Q: The target is a DUF4377 domain-containing protein from Sphingomonadales, possibly just one domain of it, and the binder is a 93-residue minibinder.

Target: MRPAIFMAALLAACTPASAPSAEDLAIAIGVDVGMLRHVRCERVPNDPTEFVCRYQQRAGADWTHMEAVAARNGMRWVLIDTPGKPD

Starting design: DDEAIEALEEDYQRYRQYAKREIIYLQEQLDRIVRYYRRNRRRGRKSARDARLIYRIYIALRRQYIALRKQSKSIRRSFRALLRRWRRRQRQQ

Modelled complex:
């Protein structure tokens, strides 16, 4: 076992969390990723563990503008605020 | 009143951390209940009474989880609206 591989794995594990993907958000919401489009997530300035996500969710033949707040919990994303229309 | 806004912001931040912690905890408990149900179902160790009890506990916790997320959203939006109004008033003075 090479020390460089072990050190690289530890450094990768310390990489700061990135925004949730559309797939991550779909799982957190409990819908298929095809029900979402134009997903954009931005870090909350005062809390590096939270992201405000704006997206469109399919509603029949139409798409509804939505906003949700998600936080990372291990390998999953948790909705902190209930999804709803943007403020 | 500037002192009132600063105190309210401090209270809001305390609430935000509490809500996030509790929401994450509730989701973890809901996940544990689902895993427990699936494990015992596969091993054939579940009775009808146990299944009914597990379902009732799950539903109660799920209701708390959903209610807390709704409260968190309402409070966050109210606080942001208050801050926008206060900042607008400060610029006009």
């Amino acid at each position: 076992m090479r020390p460089a591989i072990f050190m690289a794995a530890l450094l990768a594990a310390c990489t700061p969390a990135s925004a949730p993907s559309a797939e991550d958000l779909a799982i957190a919401i409990g819908v298929d990723v095809g029900m979402l489009r134009h997903v954009r997530c931005e870090r909350v300035p005062n809390d590096p563990t939270e992201f405000v996500c704006r997206y469109q969710q399919r509603a029949g033949a139409d798409w509804t503008h939505m906003e949700a707040v998600a936080a990372r919990n291990g390998m999953r994303w948790v909705l902190i605020d209930t999804p709803g229309k943007p403020d | 009143d500037d002192e009132a806004i600063e105190a309210l912001e401090e209270d809001y931040q305390r609430y935000r951390q509490y809500a996030k912690r509790e929401i994450i905890y509730l989701q973890e408990q809901l996940d544990r209940i689902v895993r427990y149900y699936r494990r015992n179902r596969r091993r054939g160790r579940k009775s009808a009474r146990d299944a009914r009890l597990i379902y009732r506990i799950y539903i109660a916790l799920r209701r708390q989880y959903i209610a807390l997320r709704k409260q968190s959203k309402s409070i966050r939006r109210s606080f942001r609206a208050l801050l926008r109004r206060w900042r607008r008033r400060q610029r006009q003075q």

How does the design sit?

A: Every structure and outcome here is a computational prediction, with no assay behind it. Two binder helices lie against the target's strands and loops. On helix 1, Arg16 and Lys20 form salt bridges with the acidic target residues Asp47, Glu50 and Asp81, while Ile23, Ile24 and Gln27 cover a hydrophobic patch around target Val78 and Ile80. Helix 2 follows the target from Leu79 to Asp87, with arginines reaching target Glu67 and Asp87.

Q: Trial 1 is R69A, in helix 2, where the arginine rests against target Leu79. What happens?

A: The score is essentially unchanged, so the starting design remains the current lead. Ala69 touches target Asp81, and binder Tyr65 and Ser72 gain hydrogen bonds to the target backbone, while binder Lys73 loses packing on target Thr82. These changes may cancel out.

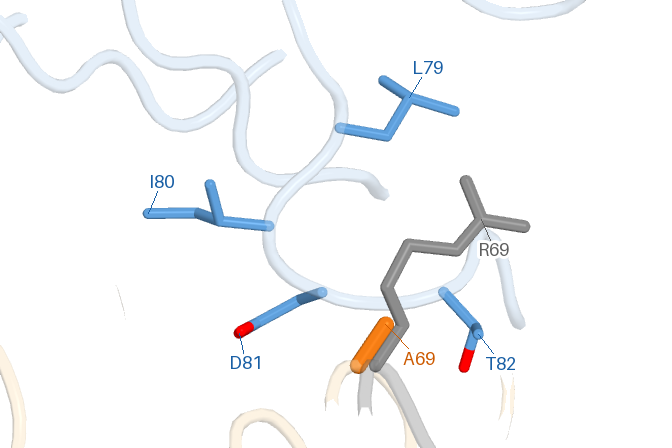
R69A beside target Leu79 to Thr82, with the old side chain gray, the new one orange and the target blue. In every panel, a dashed line is a polar contact in that particular model; the description keeps to bonds found in a majority of the models.

Q: Trial 2 replaces the same arginine with tyrosine, R69Y. How does it fare?

A: It is far inferior by the score, and the binder can no longer be placed reliably. A rigid ring may not fit where a flexible arginine or a small alanine does.

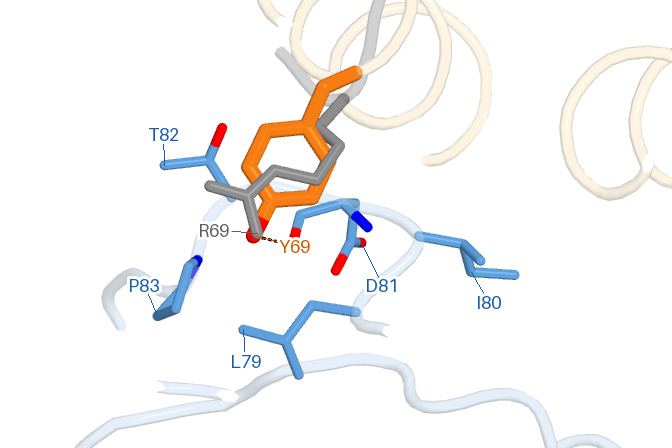
R69Y with target Leu79 to Pro83.

Q: Trial 3 combines R16E, R76K and R80K. Binder Arg16 pairs with target Glu50 and Asp81. Binder Arg76 pairs with target Glu67 and touches Val69, and binder Arg80 pairs with target Asp87, close to the like-charged Arg54.

A: By the score this variant is far inferior, with no dependable pose. Putting glutamate among acidic target residues is a plausible cause, but its effect cannot be separated from that of the lysines.

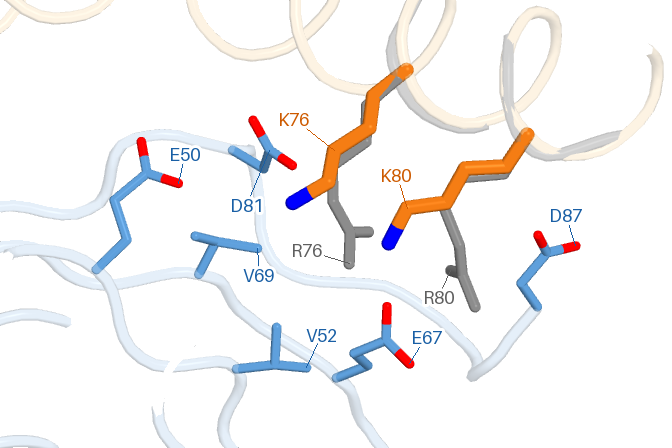
R80K and R76K laid onto the earlier design's pose, near target Val52, Glu67, Val69 and Asp87.

Q: Trial 4 is I24F, in helix 1. The isoleucine lies against target Asn73 and Val78.

A: This substitution is far superior by the score and gives a new current lead. Phe24 keeps those contacts and extends to target Ala71 and Arg72, so its broad ring probably covers the strand surface more fully. Elsewhere, the backbone of binder Lys70 gains a hydrogen bond to target Thr82, and binder Arg80 loses its salt bridge to target Asp87.

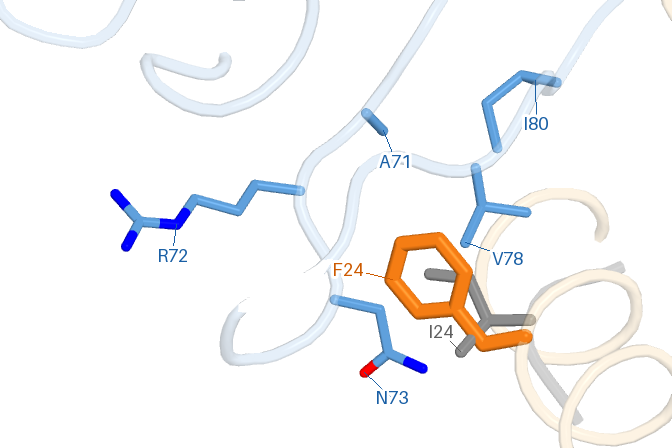
I24F among target Ala71, Arg72, Asn73, Val78 and Ile80.

Q: What about trial 5, K73A? This helix 2 lysine packs along target Asp81 and Thr82 and hydrogen-bonds to the Thr82 backbone.

A: The result is inferior to the current lead by the score. Ala73 retains only the contact with Asp81, presumably because a methyl group can neither reach along the loop nor donate a hydrogen bond. Binder Arg80 regains its bridge to target Asp87, while Arg77 stops packing there.

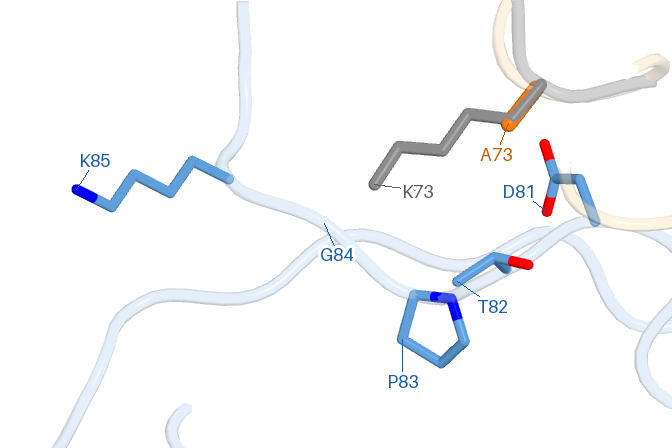
K73A beside target Asp81 to Lys85.

Q: Trial 6 is R77I, one turn further along. In the current lead, this arginine pairs with target Glu67, hydrogen-bonds to the Lys85 backbone and lies against Asp87.

A: By the score, it is inferior. Ile77 only grazes target Asp87. A short, nonpolar side chain cannot replace the salt bridge or the hydrogen bond, which likely explains the drop.

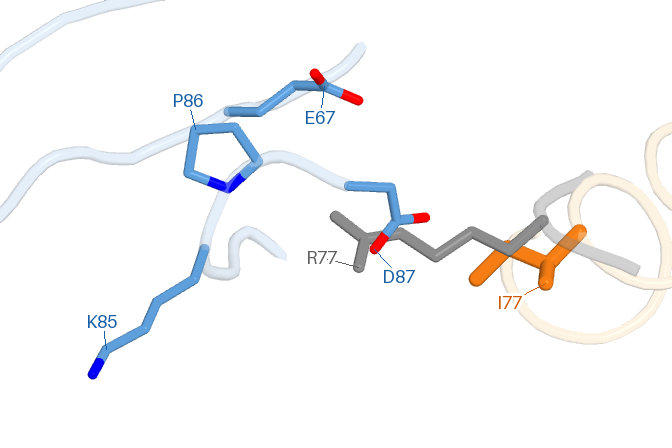
R77I with target Glu67, Lys85, Pro86 and Asp87.

Q: Trial 7, K73N, puts a polar amide in place of the lysine that contacts target Asp81 and Thr82. What follows?

A: The score marks it as inferior. Asn73 touches target Asp81 and hydrogen-bonds to it through its own backbone, but misses Thr82. Binder Arg69 and Lys70 also lose their packing on Thr82, and Arg77 its packing on Asp87. With the alanine result, this suggests the site needs lysine's reach, its charge or both.

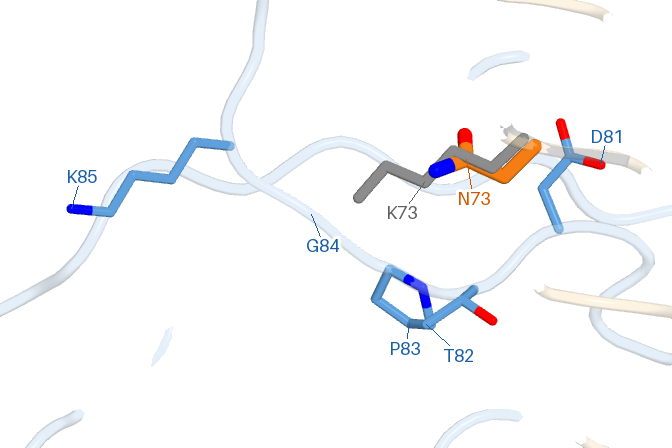
K73N beside target Asp81 to Lys85.

Q: Trial 8 makes E28K, R69N and K73V. Binder Glu28 hydrogen-bonds to target Asn73. Binder Arg69 now lies along target Leu79 to Thr82, with a backbone hydrogen bond to Thr82, and binder Lys73 holds the same loop.

A: The combination is far inferior by the score and yields no trustworthy pose. Losing Lys73 probably contributes, given the single substitutions there, but the other changes may matter too.

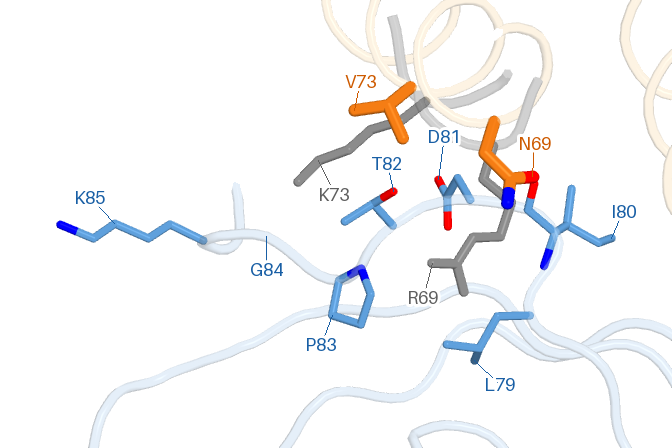
R69N and K73V along target Leu79 to Lys85.

Q: Trial 9 brings together K20N, I23L and K73R. Binder Lys20 pairs with target Asp47 and Glu50 and lies on Ala71 and Ile80. Binder Ile23 also touches Ile80, and Lys73 contacts Asp81 and Thr82.

A: Here the design is far inferior by the score, and its placement is uncertain. Asparagine gives up the charge and length of Lys20, a likely cost, although the milder-looking substitutions cannot be cleared.

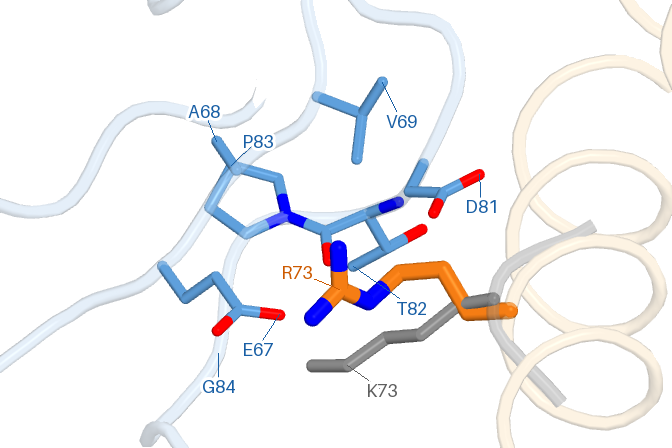
K73R laid onto the earlier design's pose, near target Glu67 to Val69 and Asp81 to Gly84.

Q: Trial 10 is K20L alone, at the lysine spanning target Asp47, Glu50, Ala71 and Ile80. How does leucine do?

A: It is far inferior by the score. Leu20 keeps only the packing on target Ile80. Binder Arg16 trades its salt bridge with target Asp81 for one with Asp47, and binder Arg69 leaves Thr82. Hydrophobic contact alone seems insufficient next to these acids.

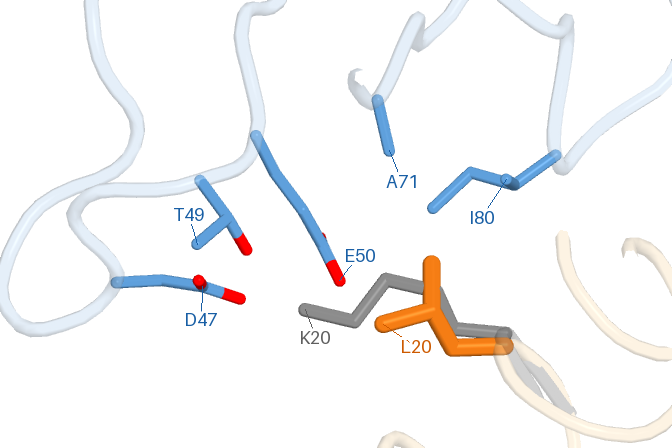
K20L with target Asp47, Thr49, Glu50, Ala71 and Ile80.

Q: Trial 11 combines F24I, Y65K and R76L. Binder Phe24 covers target Ala71 to Asn73 and Val78, binder Tyr65 just brushes target Val78 and Leu79, and binder Arg76 meets target Glu67 and Val69.

A: It is about level by the score, so the current lead stays. Ile24 touches only target Asn73, Lys65 makes no lasting contact, and Leu76 skims its target neighbours. Helix 2 gains hydrogen bonds to the backbone of target Leu79 and Glu67, but polar contacts with Asp81 are lost. The contacts do not clearly explain a tie after undoing I24F, whose benefit may depend on its surroundings.

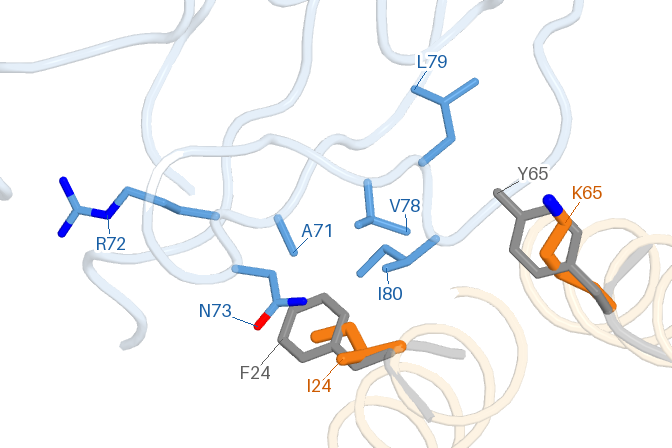
F24I and Y65K near target Ala71 to Asn73 and Val78 to Ile80.

Q: Trial 12 is K20Q, again at the lysine paired with target Asp47 and Glu50. What does glutamine give?

A: A design far inferior by the score, without a reliable pose. Glutamine is fairly long and can hydrogen-bond, but it is neutral. Together with leucine, it points to positive charge as the likely need at binder position 20.

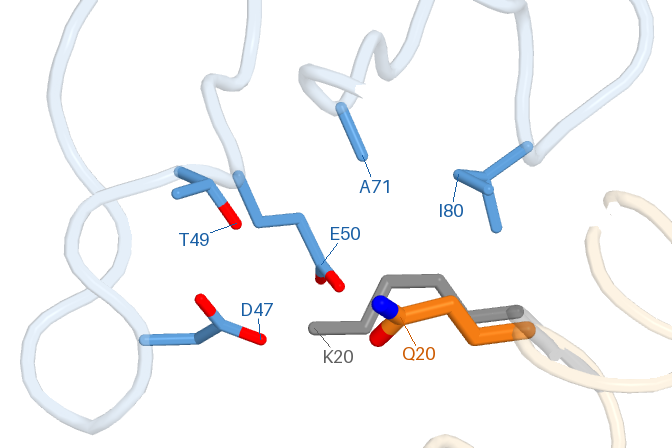
K20Q laid onto the earlier design's pose, with target Asp47, Thr49, Glu50, Ala71 and Ile80.

Q: Trial 13 repeats R69A, now with Phe24 present. Here the arginine runs along target Leu79 to Thr82 and shares a backbone hydrogen bond with Thr82.

A: This time it is superior by the score and becomes the current lead. Ala69 touches target Asp81, binder Tyr65 hydrogen-bonds to the target Leu79 backbone, and binder Lys73 gains a hydrogen bond to Thr82 as Lys70 loses one. A small side chain may let helix 2 settle against the target. Since trial 1 was a tie, the benefit appears to depend on the background.

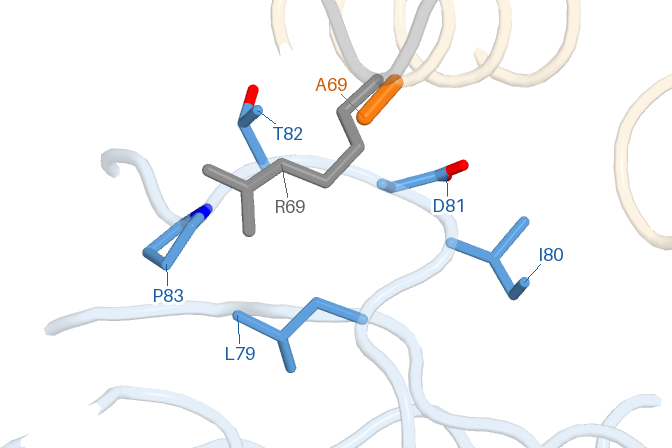
R69A with target Leu79 to Pro83.

Q: Trial 14 makes K20R, D31E and K70S. Binder Lys20 contacts target Asp47, Thr49, Glu50 and Ile80, binder Asp31 pairs with target Arg76, and binder Lys70 rests on target Thr82.

A: The score hardly moves, and the current lead is kept. Arg20 retains the Glu50 salt bridge and Ile80 packing, Glu31 still pairs with target Arg76 and also packs against it, and Ser70 scarcely reaches Thr82. Preserving the charges at positions 20 and 31 may be why the set is tolerated.

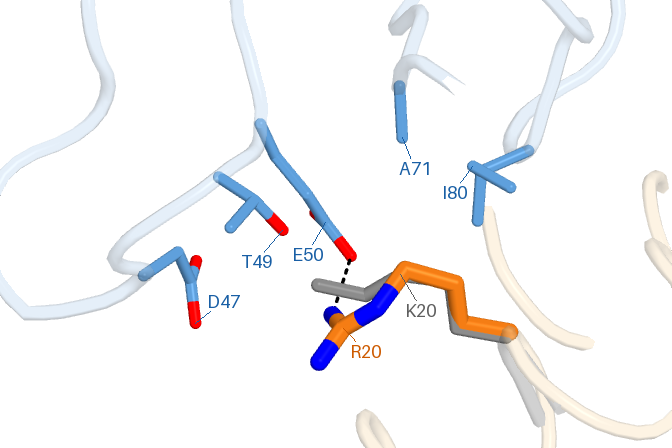
K20R with target Asp47, Thr49, Glu50, Ala71 and Ile80.

Q: Trial 15 combines Q13H, A19S and D50E. Binder Gln13 brushes target Asn46, while binder Ala19 and Asp50 have no consistent contact with the target.

A: The variant is superior by the score and takes over as the current lead. His13 still only brushes Asn46, the other two make no stable contact, and binder Lys20 loses its packing on target Glu50. The contacts do not account for the gain, and no single substitution can be credited.

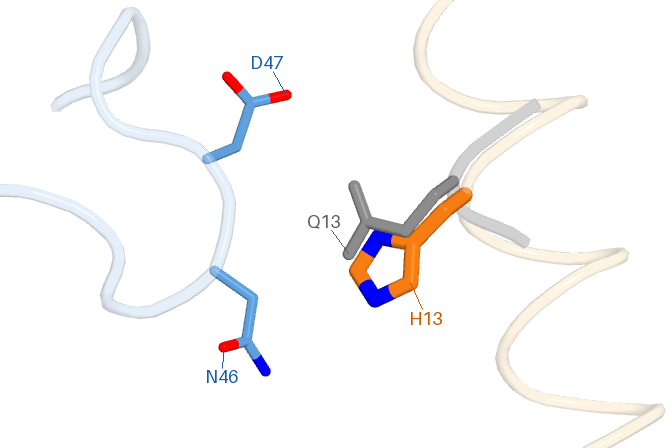
Q13H near target Asn46 and Asp47.

Q: Trial 16 is K20R, R56Q and K73L. Binder Lys20 contacts target Thr49, Glu50 and Ile80, and binder Arg56 has no regular partner on the target. Binder Lys73 lies on target Asp81 and Thr82, hydrogen-bonding to Thr82 and Pro83.

A: By the score, the set is far inferior, and no pose is convincing. Arg20 was tolerated in trial 14, so suspicion falls on leucine, which cannot make the side-chain hydrogen bonds of Lys73. It is not tested alone, however.

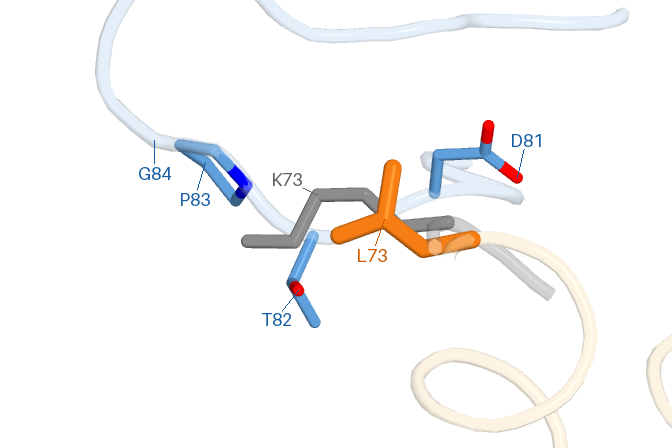
K73L laid onto the earlier design's pose, beside target Asp81 to Gly84.

Q: Which design is best overall?

A: The one from trial 15, carrying Q13H, A19S, I24F, D50E and R69A. It is far superior to the start by the score, and its interface is predicted with confidence.

Final design: DDEAIEALEEDYHRYRQYSKREIFYLQEQLDRIVRYYRRNRRRGRKSAREARLIYRIYIALRRQYIALAKQSKSIRRSFRALLRRWRRRQRQQ

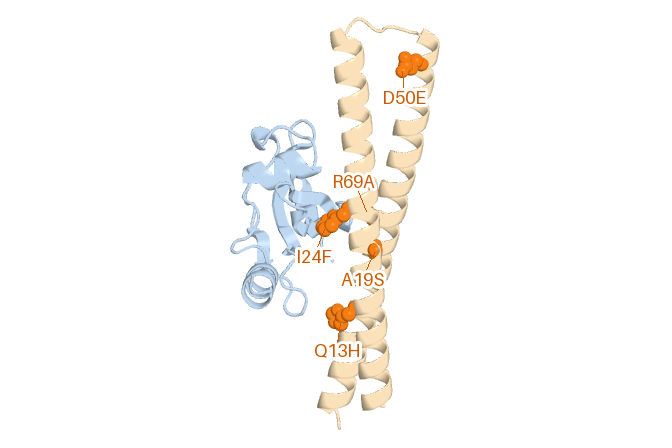
The whole final complex, with the target pale blue, the binder pale orange and side chains that differ from the start as orange spheres.

Q: What does this target want from a binder?

A: The predictions favor positive side chains facing its acids, beside a well-covered hydrophobic patch. On helix 1, that means lysine, or possibly arginine, at position 20 near target Glu50, and Phe24 over target Ala71, Asn73 and Val78. Binder Arg16, Ile23 and Asp31 support these in the model, though none is tested alone.

On helix 2, they favor a small alanine at 69, Lys73 hydrogen-bonding to the target's Thr82 loop, and Arg77 reaching target Glu67 and the Lys85 backbone. Binder Arg76, Arg80 and Arg84 add salt bridges to target Glu67 and Asp87, with less evidence that each is needed.

They disfavor neutral residues at binder position 20, tyrosine at 69, shorter uncharged residues at 73 and isoleucine at 77.